Q: The target is a chagasin domain-containing protein (proteinase inhibitor I42) from Flavobacteriaceae.

Target sequence: MLSIGLVTIGCGRPITKNDNGRIIELSEDDVFTIKLKEPVQSEYEWSIVSKNNHIKLTEPIIRNDTDISTEFTFEFKTVGTGEDFLKLVYTNGPFIKDSFELRVIVGTIGRIEANER

Starting minibinder: DEDEEEAENVNYRDPLIRSHFYKNLGQWYAKTGDQKKFIKAIGNVLRGVAKSEKLAKEYKERVKKFVEENPGDLEAIMAEVKRTVDEAIAAN

A model of the two together, with the target as the first chain:
Amino acid sequence: MLSIGLVTIGCGRPITKNDNGRIIELSEDDVFTIKLKEPVQSEYEWSIVSKNNHIKLTEPIIRNDTDISTEFTFEFKTVGTGEDFLKLVYTNGPFIKDSFELRVIVGTIGRIEANER
Amino acid sequence: DEDEEEAENVNYRDPLIRSHFYKNLGQWYAKTGDQKKFIKAIGNVLRGVAKSEKLAKEYKERVKKFVEENPGDLEAIMAEVKRTVDEAIAAN
């Protein structure tokens, strides 16, 4: 059965690199955030390489630089029931330095909320 | 030299990753013509999919020779890159 604990644990907190390869389960019209922290490297960017039908960015990718790190923030909203395989890559031109993947399952609102109880 | 950049958690056996790589590589090479970095980027992928470092280097040299023999023929070059990577994956 799917990782019910991921839905419970993922509520409210950002998804990070530690969640790479995990499965999350959300309701329709739900939101989630991915935050990917990197060493300061002005040339590399995180971007989406997957084609997704059940999650959408709600705003442009946010890049926040500090003296010692760069953090990329992705804000997503779920749309319609179904399953998406989200894949992100950290690239500079043809060079890929890292990747991130997340399986996202979007269920109906009533069923997900009932299970959280 | 050839291992200046370290890739982490990149699964080049994933077709989505490769498709994105080929698109970016082709567009980038068309703009820059930088053969040295072109071959380096392909070498990184080959190290990620070939059975051994020795085989990865042999495939990389095959691509390099093809590029030298077919200058300016981007379509043929990219087809050879894809064919070589596919061969490396299948042999593993």

A: Every structure and outcome here is computed, with the effect of each replacement inferred from a predicted complex rather than measured.

Q: If we make p.Glu5Ile/p.Ile17Val/p.Lys37Arg in the starting binder, our reference, do we lose predicted affinity?

A: Yes, predicted affinity falls, so the reference stays. In the binder's first helix, Ile17 grazes target Val49, Val89 and Ile96, and the shorter valine no longer reaches Val49. Ile5 only brushes target Lys97, while Arg37 lies against target Phe95 as the lysine did. Elsewhere, binder Tyr12 loses its hydrogen bond to the Ile96 backbone and binder Lys40 leaves Phe95. Those losses may outweigh the gains, which include a hydrogen bond from binder Asn24 to the target's Gly93 backbone.

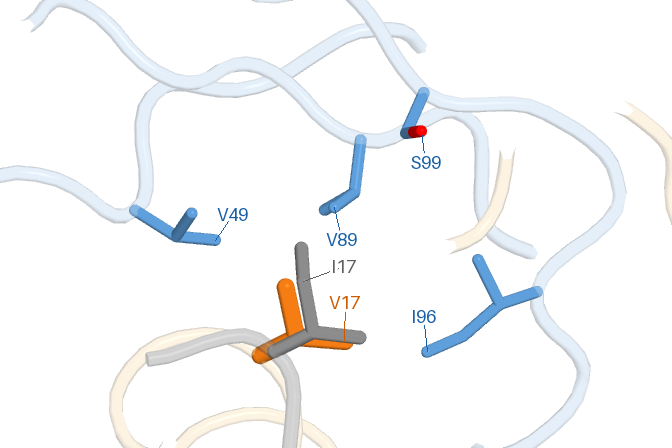
Binder p.Ile17Val near target Val49, Val89 and Ile96, with the old side chain gray, the new one orange and target residues blue. These views use one predicted model apiece and draw its polar contacts as dashes; the text counts only contacts that most of the models share.

Q: True or false: compared with the reference, p.Glu5Pro/p.Leu25Phe/p.Ala41Glu changes predicted binding very little.

A: False; predicted binding deteriorates sharply. Ala41, in the binder's second helix, nestles against target Pro94 and Phe95, whereas glutamate touches only Phe95. Phe25 keeps the leucine's contact with Pro94, but binder Phe21 loses its own, and position 5 has no lasting contact either way. A larger, charged side chain probably suits this nonpolar patch poorly.

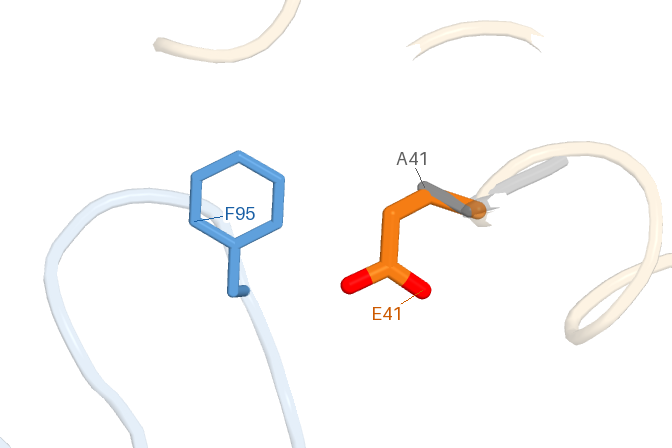
Binder p.Ala41Glu beside target Phe95, with the old binder laid onto the new pose.

Q: Briefly: p.Glu5Pro/p.Val10Leu/p.Ala41Val and predicted binding?

A: It impairs it severely, and the binder can no longer be placed reliably. In the reference, Val10 in the binder's opening loop rests on target Ile96 and Asp98, and Ala41 on Pro94 and Phe95. Both side chains grow, so crowding is plausible, but there are no trustworthy new contacts to check.

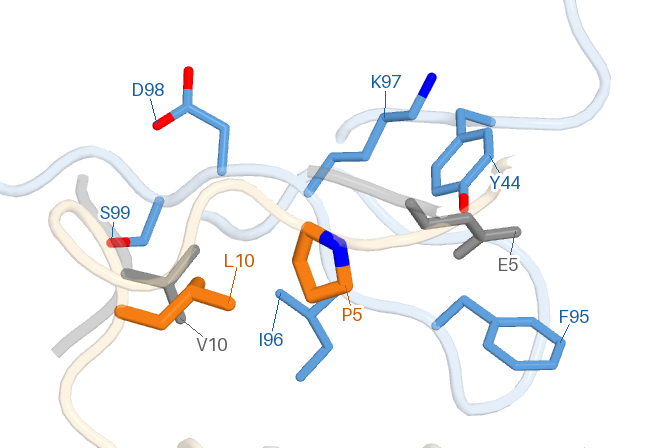
Binder p.Val10Leu and p.Glu5Pro, with target residues including Ile96, Lys97 and Asp98.

Q: How does the p.Asn11Arg/p.Ser19Glu/p.His20Val variant stack up against the reference on predicted binding?

A: Roughly level, and it is not carried forward. Loop residue Asn11 only skims target Ser99, whereas arginine forms a salt bridge with target Glu101. Val20 keeps the histidine's contact with target Val49, and position 19 makes no lasting contact. Binder Lys37 and Lys40 both leave target Phe95, so gains and losses may cancel.

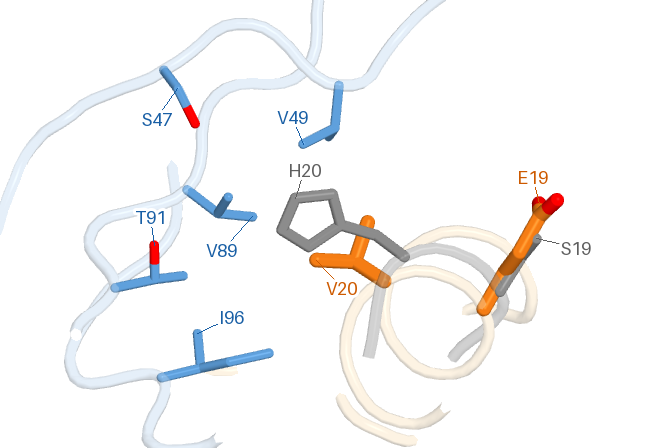
Binder p.His20Val and p.Ser19Glu, with target residues including Ser47, Val49 and Val89.

Q: If we make p.Glu5Tyr/p.Asp14Glu/p.Ala41Gly, is predicted affinity lost?

A: Yes, it falls steeply. Glu14 preserves the aspartate's salt bridge with target Lys87, and Tyr5 finds no steady partner. The visible loss is at binder position 41, where glycine gives up target Pro94 and hardly meets Phe95. Alanine's methyl group probably fills a useful space, and glycine also tends to destabilize helices.

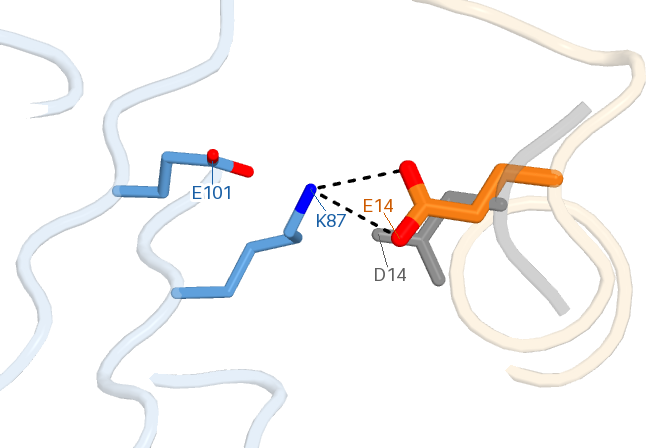
Binder p.Asp14Glu with target Lys87 and Glu101.

Q: True or false: p.Asn9Tyr/p.Asn24Leu/p.Ala41Leu leaves predicted binding much as it is in the reference.

A: False; it deteriorates greatly, with no dependable docked arrangement. In the reference, binder Asn9 pairs its backbone with target Ser99, Asn24 lightly touches target Gly93, and Ala41 sits against Pro94 and Phe95. Leucine may be too large at 41, although losing either polar asparagine could contribute.

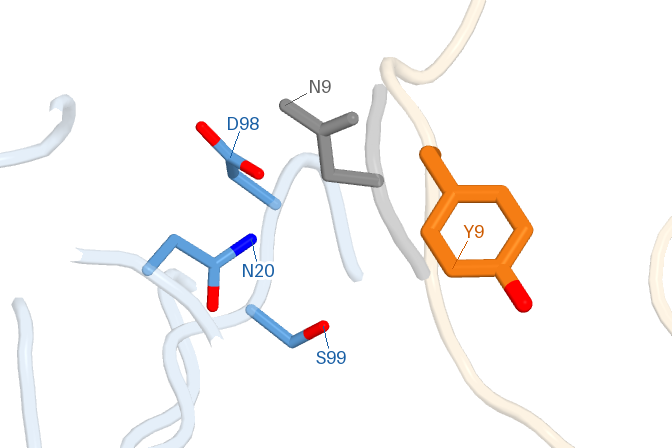
Binder p.Asn9Tyr with target Asn20, Asp98 and Ser99.

Q: Briefly: what is p.Ser19Glu/p.Trp28Phe/p.Lys51Ala expected to do to binding?

A: Improve it, and this variant becomes the reference. Binder positions 19 and 51 have no steady target contact before or after. Phe28, in the first helix, covers target Pro94 as the tryptophan did, and aromatic rings are good partners for proline. Binder Asn24 now settles against target Gly93 and hydrogen-bonds to its backbone. The smaller ring may permit that closer fit, though this round alone cannot assign credit.

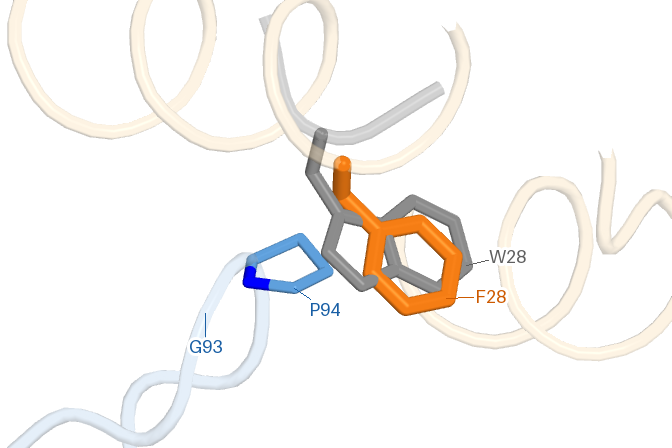
Binder p.Trp28Phe with target Gly93 and Pro94.

Q: Where does p.Glu6Gln/p.Lys40Gln/p.Ala41Lys stand against the reference on predicted binding?

A: Far behind it, and the binder's position becomes uncertain. In the reference, binder Glu6 forms a salt bridge with target Lys97, while Lys40 and Ala41 lean on target Phe95. Glutamine removes the charge at 6, and lysine puts a long, charged chain at 41. The latter is the likelier culprit, given the earlier rounds involving Ala41.

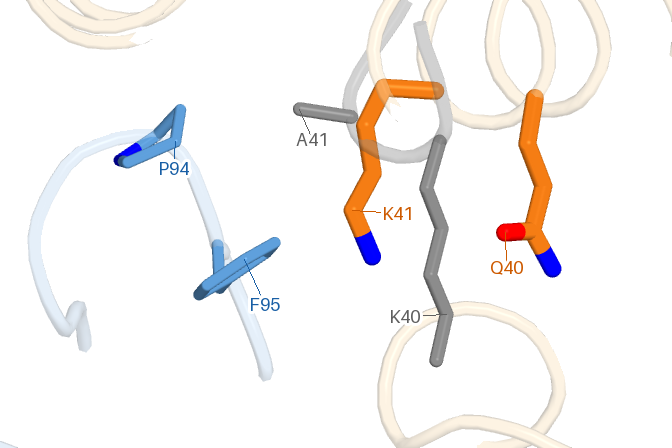
Binder p.Ala41Lys and p.Lys40Gln with target Pro94 and Phe95.

Q: If we make p.Asn9Trp/p.Leu25Tyr/p.Ala41Ile, does predicted affinity drop?

A: Yes, heavily, and no credible pose emerges. Binder Leu25 and Ala41 both meet target Pro94 in the reference, so enlarging them together could overfill that space. Tryptophan also adds bulk where binder Asn9 runs alongside target Ser99. Their effects cannot be separated.

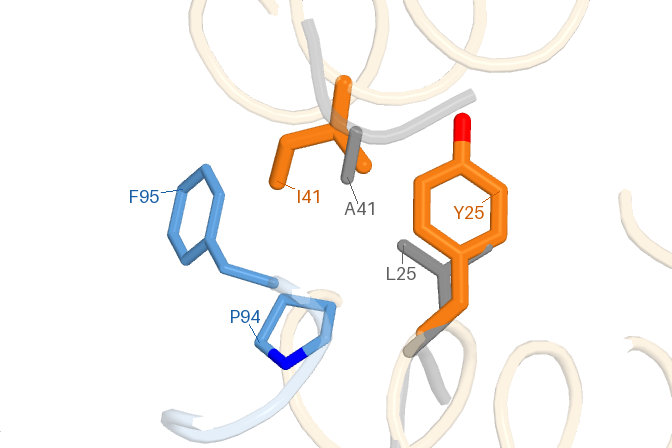
Binder p.Ala41Ile and p.Leu25Tyr with target Pro94 and Phe95.

Q: True or false: relative to the reference, p.Glu6Tyr/p.Phe28Ile/p.Lys40Ile makes little difference to predicted binding.

A: False; predicted binding weakens. Tyr6 gives up the glutamate's salt bridge with target Lys97. Ile28 and Ile40 still touch target Pro94 and Phe95, respectively, but binder Asn24 loses its hydrogen bond to the Gly93 backbone. The added nonpolar contacts, such as binder Ile17 with target Val89, apparently do not compensate.

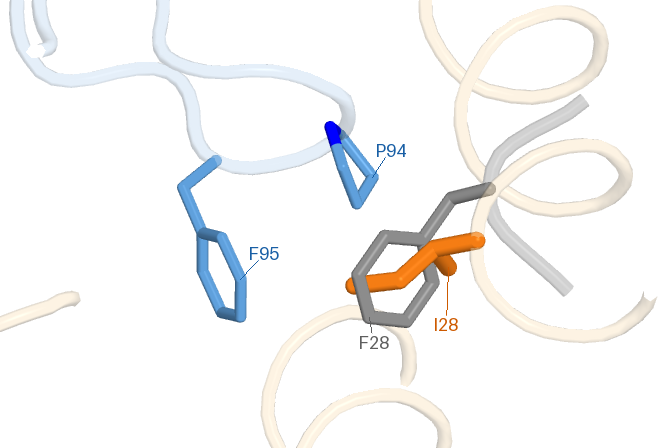
Binder p.Phe28Ile with target Pro94 and Phe95.

Q: Briefly: p.Phe28Trp and predicted binding?

A: It impairs it. Tryptophan still lies against target Pro94, but binder Asn24 no longer sits snugly on target Gly93. This lone reversal shows that the predictions prefer phenylalanine to tryptophan here, supporting its role in the earlier gain. The larger ring may hold the first helix slightly away from the target's loop.

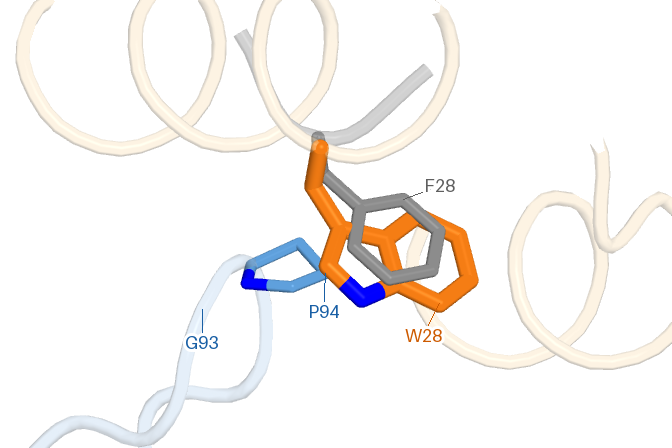
Binder p.Phe28Trp with target Gly93 and Pro94.

Q: How does p.Leu16Arg/p.His20Gly/p.Leu25Met compare with the reference on predicted binding?

A: It falls far behind, without a reliable placement. All these positions face the target from the first helix: Leu16 meets target Ser50 and Lys87, His20 meets Val49 and Val89, and Leu25 meets Pro94. Arginine would bring positive charge close to Lys87, and glycine would remove a contacting side chain while loosening the helix. Either could be costly.

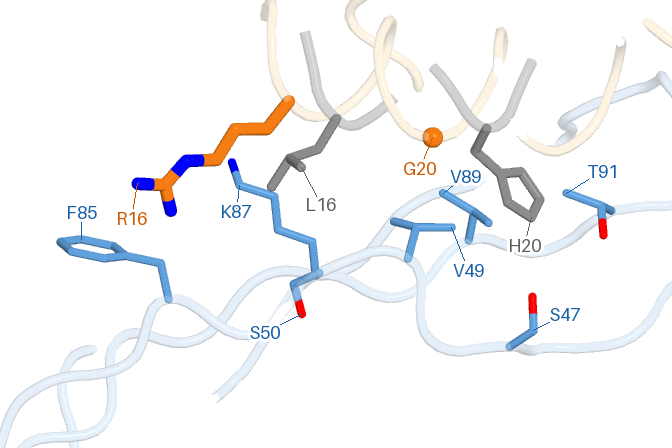
Binder p.Leu16Arg and p.His20Gly, with target residues including Val49, Ser50, Lys87 and Val89.

Q: If we make p.Asp14Gln, do we lose predicted affinity?

A: Yes, it falls. Just before the binder's first helix, Asp14 forms a salt bridge with target Lys87 while sitting near the like-charged target Glu101. Neutral glutamine still touches Lys87 but cannot form the bridge. The attraction therefore seems worth more than relief from the nearby repulsion.

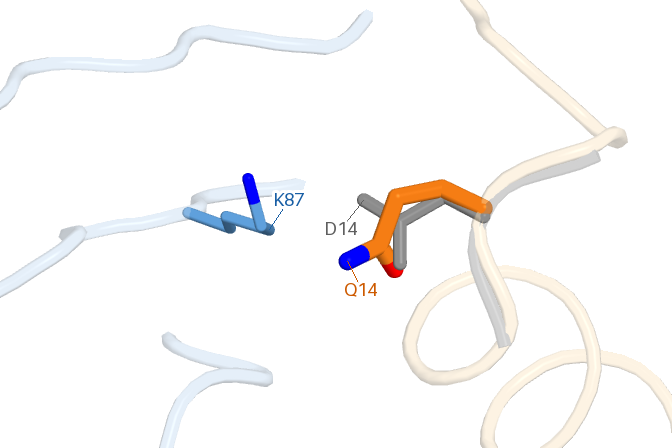
Binder p.Asp14Gln with target Lys87.

Q: True or false: compared with the reference, p.Glu6Ser/p.Leu16Val/p.Phe28Leu hardly changes predicted binding.

A: True, so the reference stands. Ser6 loses the salt bridge with target Lys97, Val16 trades target Ser50 for Val49 while keeping Lys87, and Leu28 stays on Pro94. Binder Asn24 loses its hydrogen bond, but binder Asn11 gains one with target Ser99, and binder Val10 and Ile17 gain packing. Neither the Glu6 bridge nor a ring at 28 appears indispensable in this combination.

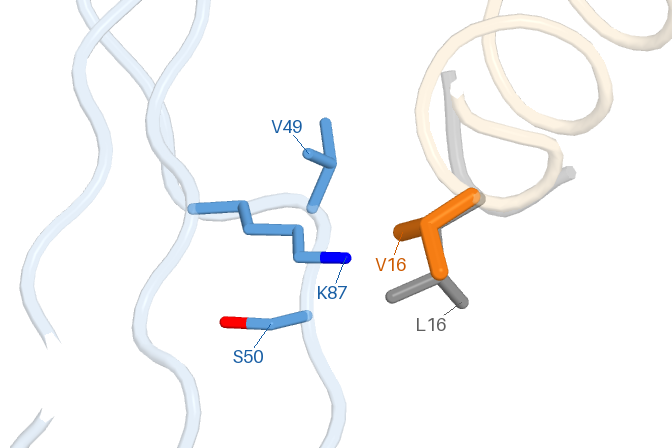
Binder p.Leu16Val with target Val49, Ser50 and Lys87.

Q: Briefly: the predicted effect of p.Leu16Asp/p.Ile17Val/p.Val45Tyr on binding?

A: It improves it, giving a new reference. Asp16 keeps the leucine's contacts with target Ser50 and Lys87, adds Val49, and forms a salt bridge with Lys87. Val17 rests on target Val89, which isoleucine only grazed. In the second helix, Tyr45 reaches target Ile96 where valine had no steady contact, and binder Phe21 joins it. Both charge pairing and nonpolar coverage look better, but no single replacement can claim the gain.

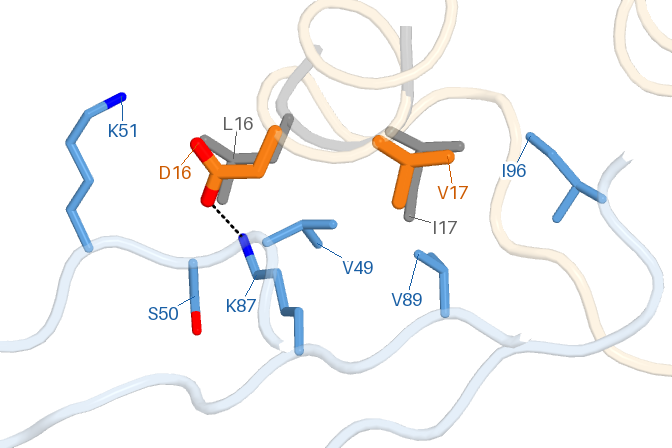
Binder p.Leu16Asp and p.Ile17Val, with target residues including Val49, Lys51, Lys87 and Val89.

Q: How does p.His20Gln/p.Lys37Met/p.Ala41Met stack up against the reference on predicted binding?

A: Far behind it. Gln20 keeps target Val49 but loses Val89, and Met37 touches target Phe95 as the lysine did. Met41 retains Pro94 and Phe95, yet binder Phe21 leaves Pro94 and binder Lys40 leaves Phe95. The same losses accompanied glutamate at 41, suggesting that a long side chain there pushes its neighbors off the target.

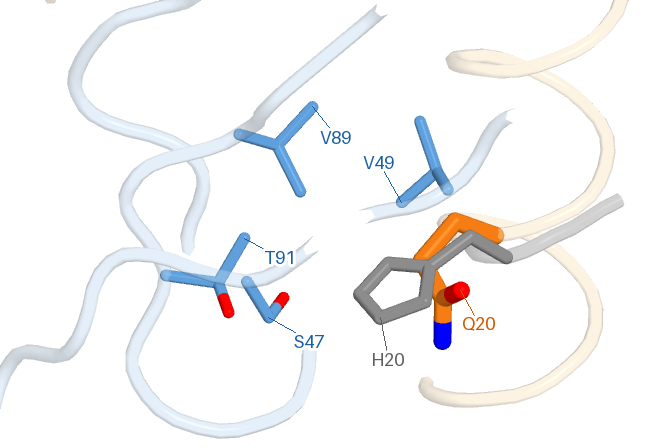
Binder p.His20Gln with target Ser47, Val49, Val89 and Thr91.

Q: If we make p.Ala7Asn, does predicted affinity suffer?

A: No, it holds about steady, and the reference is unchanged. In the binder's opening loop, Ala7 only brushes target Ile96 and Lys97, and asparagine brushes Lys97 alone. The polar group finds no hydrogen bond, so little seems gained or lost.

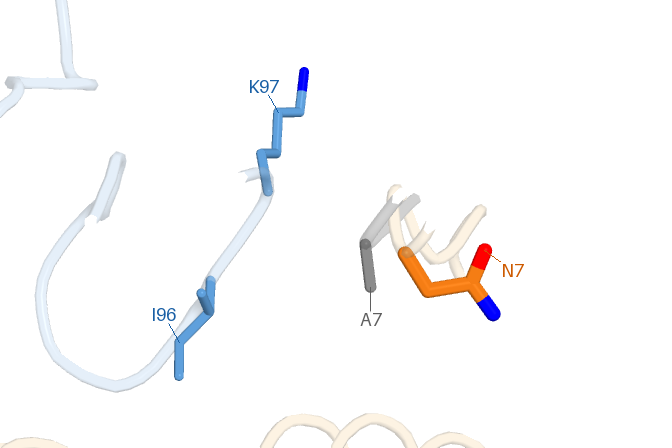
Binder p.Ala7Asn with target Ile96 and Lys97.

Q: True or false: p.Glu8Met/p.Glu19Ser/p.Lys40Arg changes predicted binding very little from the reference.

A: True, and these replacements are not kept. Binder position 8 hydrogen-bonds to target Lys97 backbone to backbone, which methionine does as well as glutamate. Position 19 has no lasting contact in either form, and Arg40 lies against target Phe95 much like lysine.

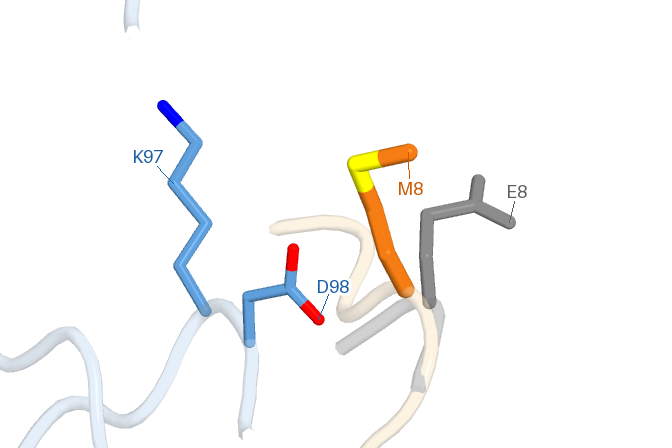
Binder p.Glu8Met with target Lys97 and Asp98.

Q: Briefly: p.Glu6Pro and predicted binding?

A: It improves it, and the variant becomes the reference. By now binder Glu6 only skims target Lys97, and proline has no steady target contact at all. Binder Asn9, however, gains a hydrogen bond to target Asp98. Proline restricts the backbone and may help arrange the loop, but direct contacts at position 6 do not explain the gain.

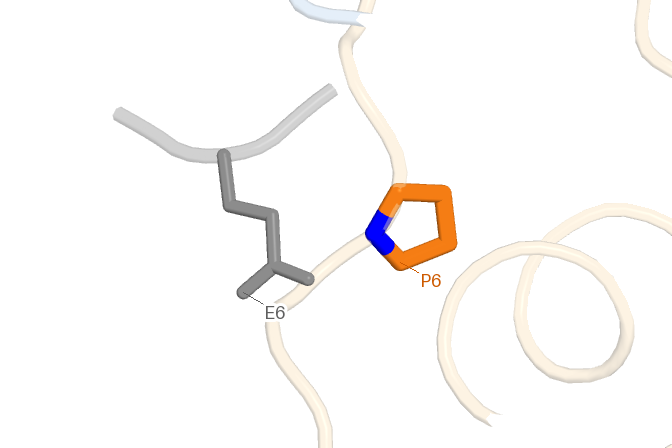
Binder p.Glu6Pro, with the old binder laid onto the new pose and no target residue close enough to draw.

Q: Which design comes out best overall?

A: That last reference, which carries p.Glu6Pro/p.Leu16Asp/p.Ile17Val/p.Ser19Glu/p.Trp28Phe/p.Val45Tyr/p.Lys51Ala. It is predicted to bind far better than the starting design, and its interface is modelled with confidence.

Final sequence: DEDEEPAENVNYRDPDVREHFYKNLGQFYAKTGDQKKFIKAIGNYLRGVAASEKLAKEYKERVKKFVEENPGDLEAIMAEVKRTVDEAIAAN

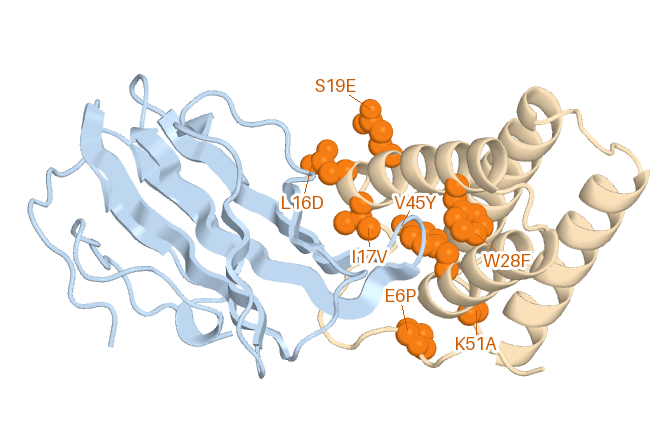
The whole final complex, with the target pale blue, the binder pale orange and side chains that differ from the start as orange spheres.

Q: What does this target want from a binder?

A: The predictions favor a close, largely nonpolar fit around target Pro94, Phe95 and Ile96, supplied by binder Phe21, Leu25, Phe28, Ala41, Tyr45 and the long chain of Lys40. Phenylalanine does better than tryptophan at 28, perhaps by letting binder Asn24 approach target Gly93. Alanine looks like the size to keep at 41: every variant with a larger or smaller residue there fares far worse, although each also carries other replacements.

They also favor negative charge facing the target's lysines. Binder Asp14 and Asp16 pair with target Lys87, and in the final model Asp16 and Glu19 pair with target Lys51. The evidence is most direct for Asp14. Nearby, binder His20 covers target Val49 and Val89 and hydrogen-bonds to Ser47.

Along the target strand from Ile96 to Ser99, the favored binder loop offers hydrogen bonds from Asn9 and a compact nonpolar side chain at Val10, with proline at 6 possibly shaping it. The predictions argue against replacing Ala41, putting tryptophan at 28 or neutralizing Asp14 and, less certainly, against placing positive charge at 16 or stripping the side chain from 20.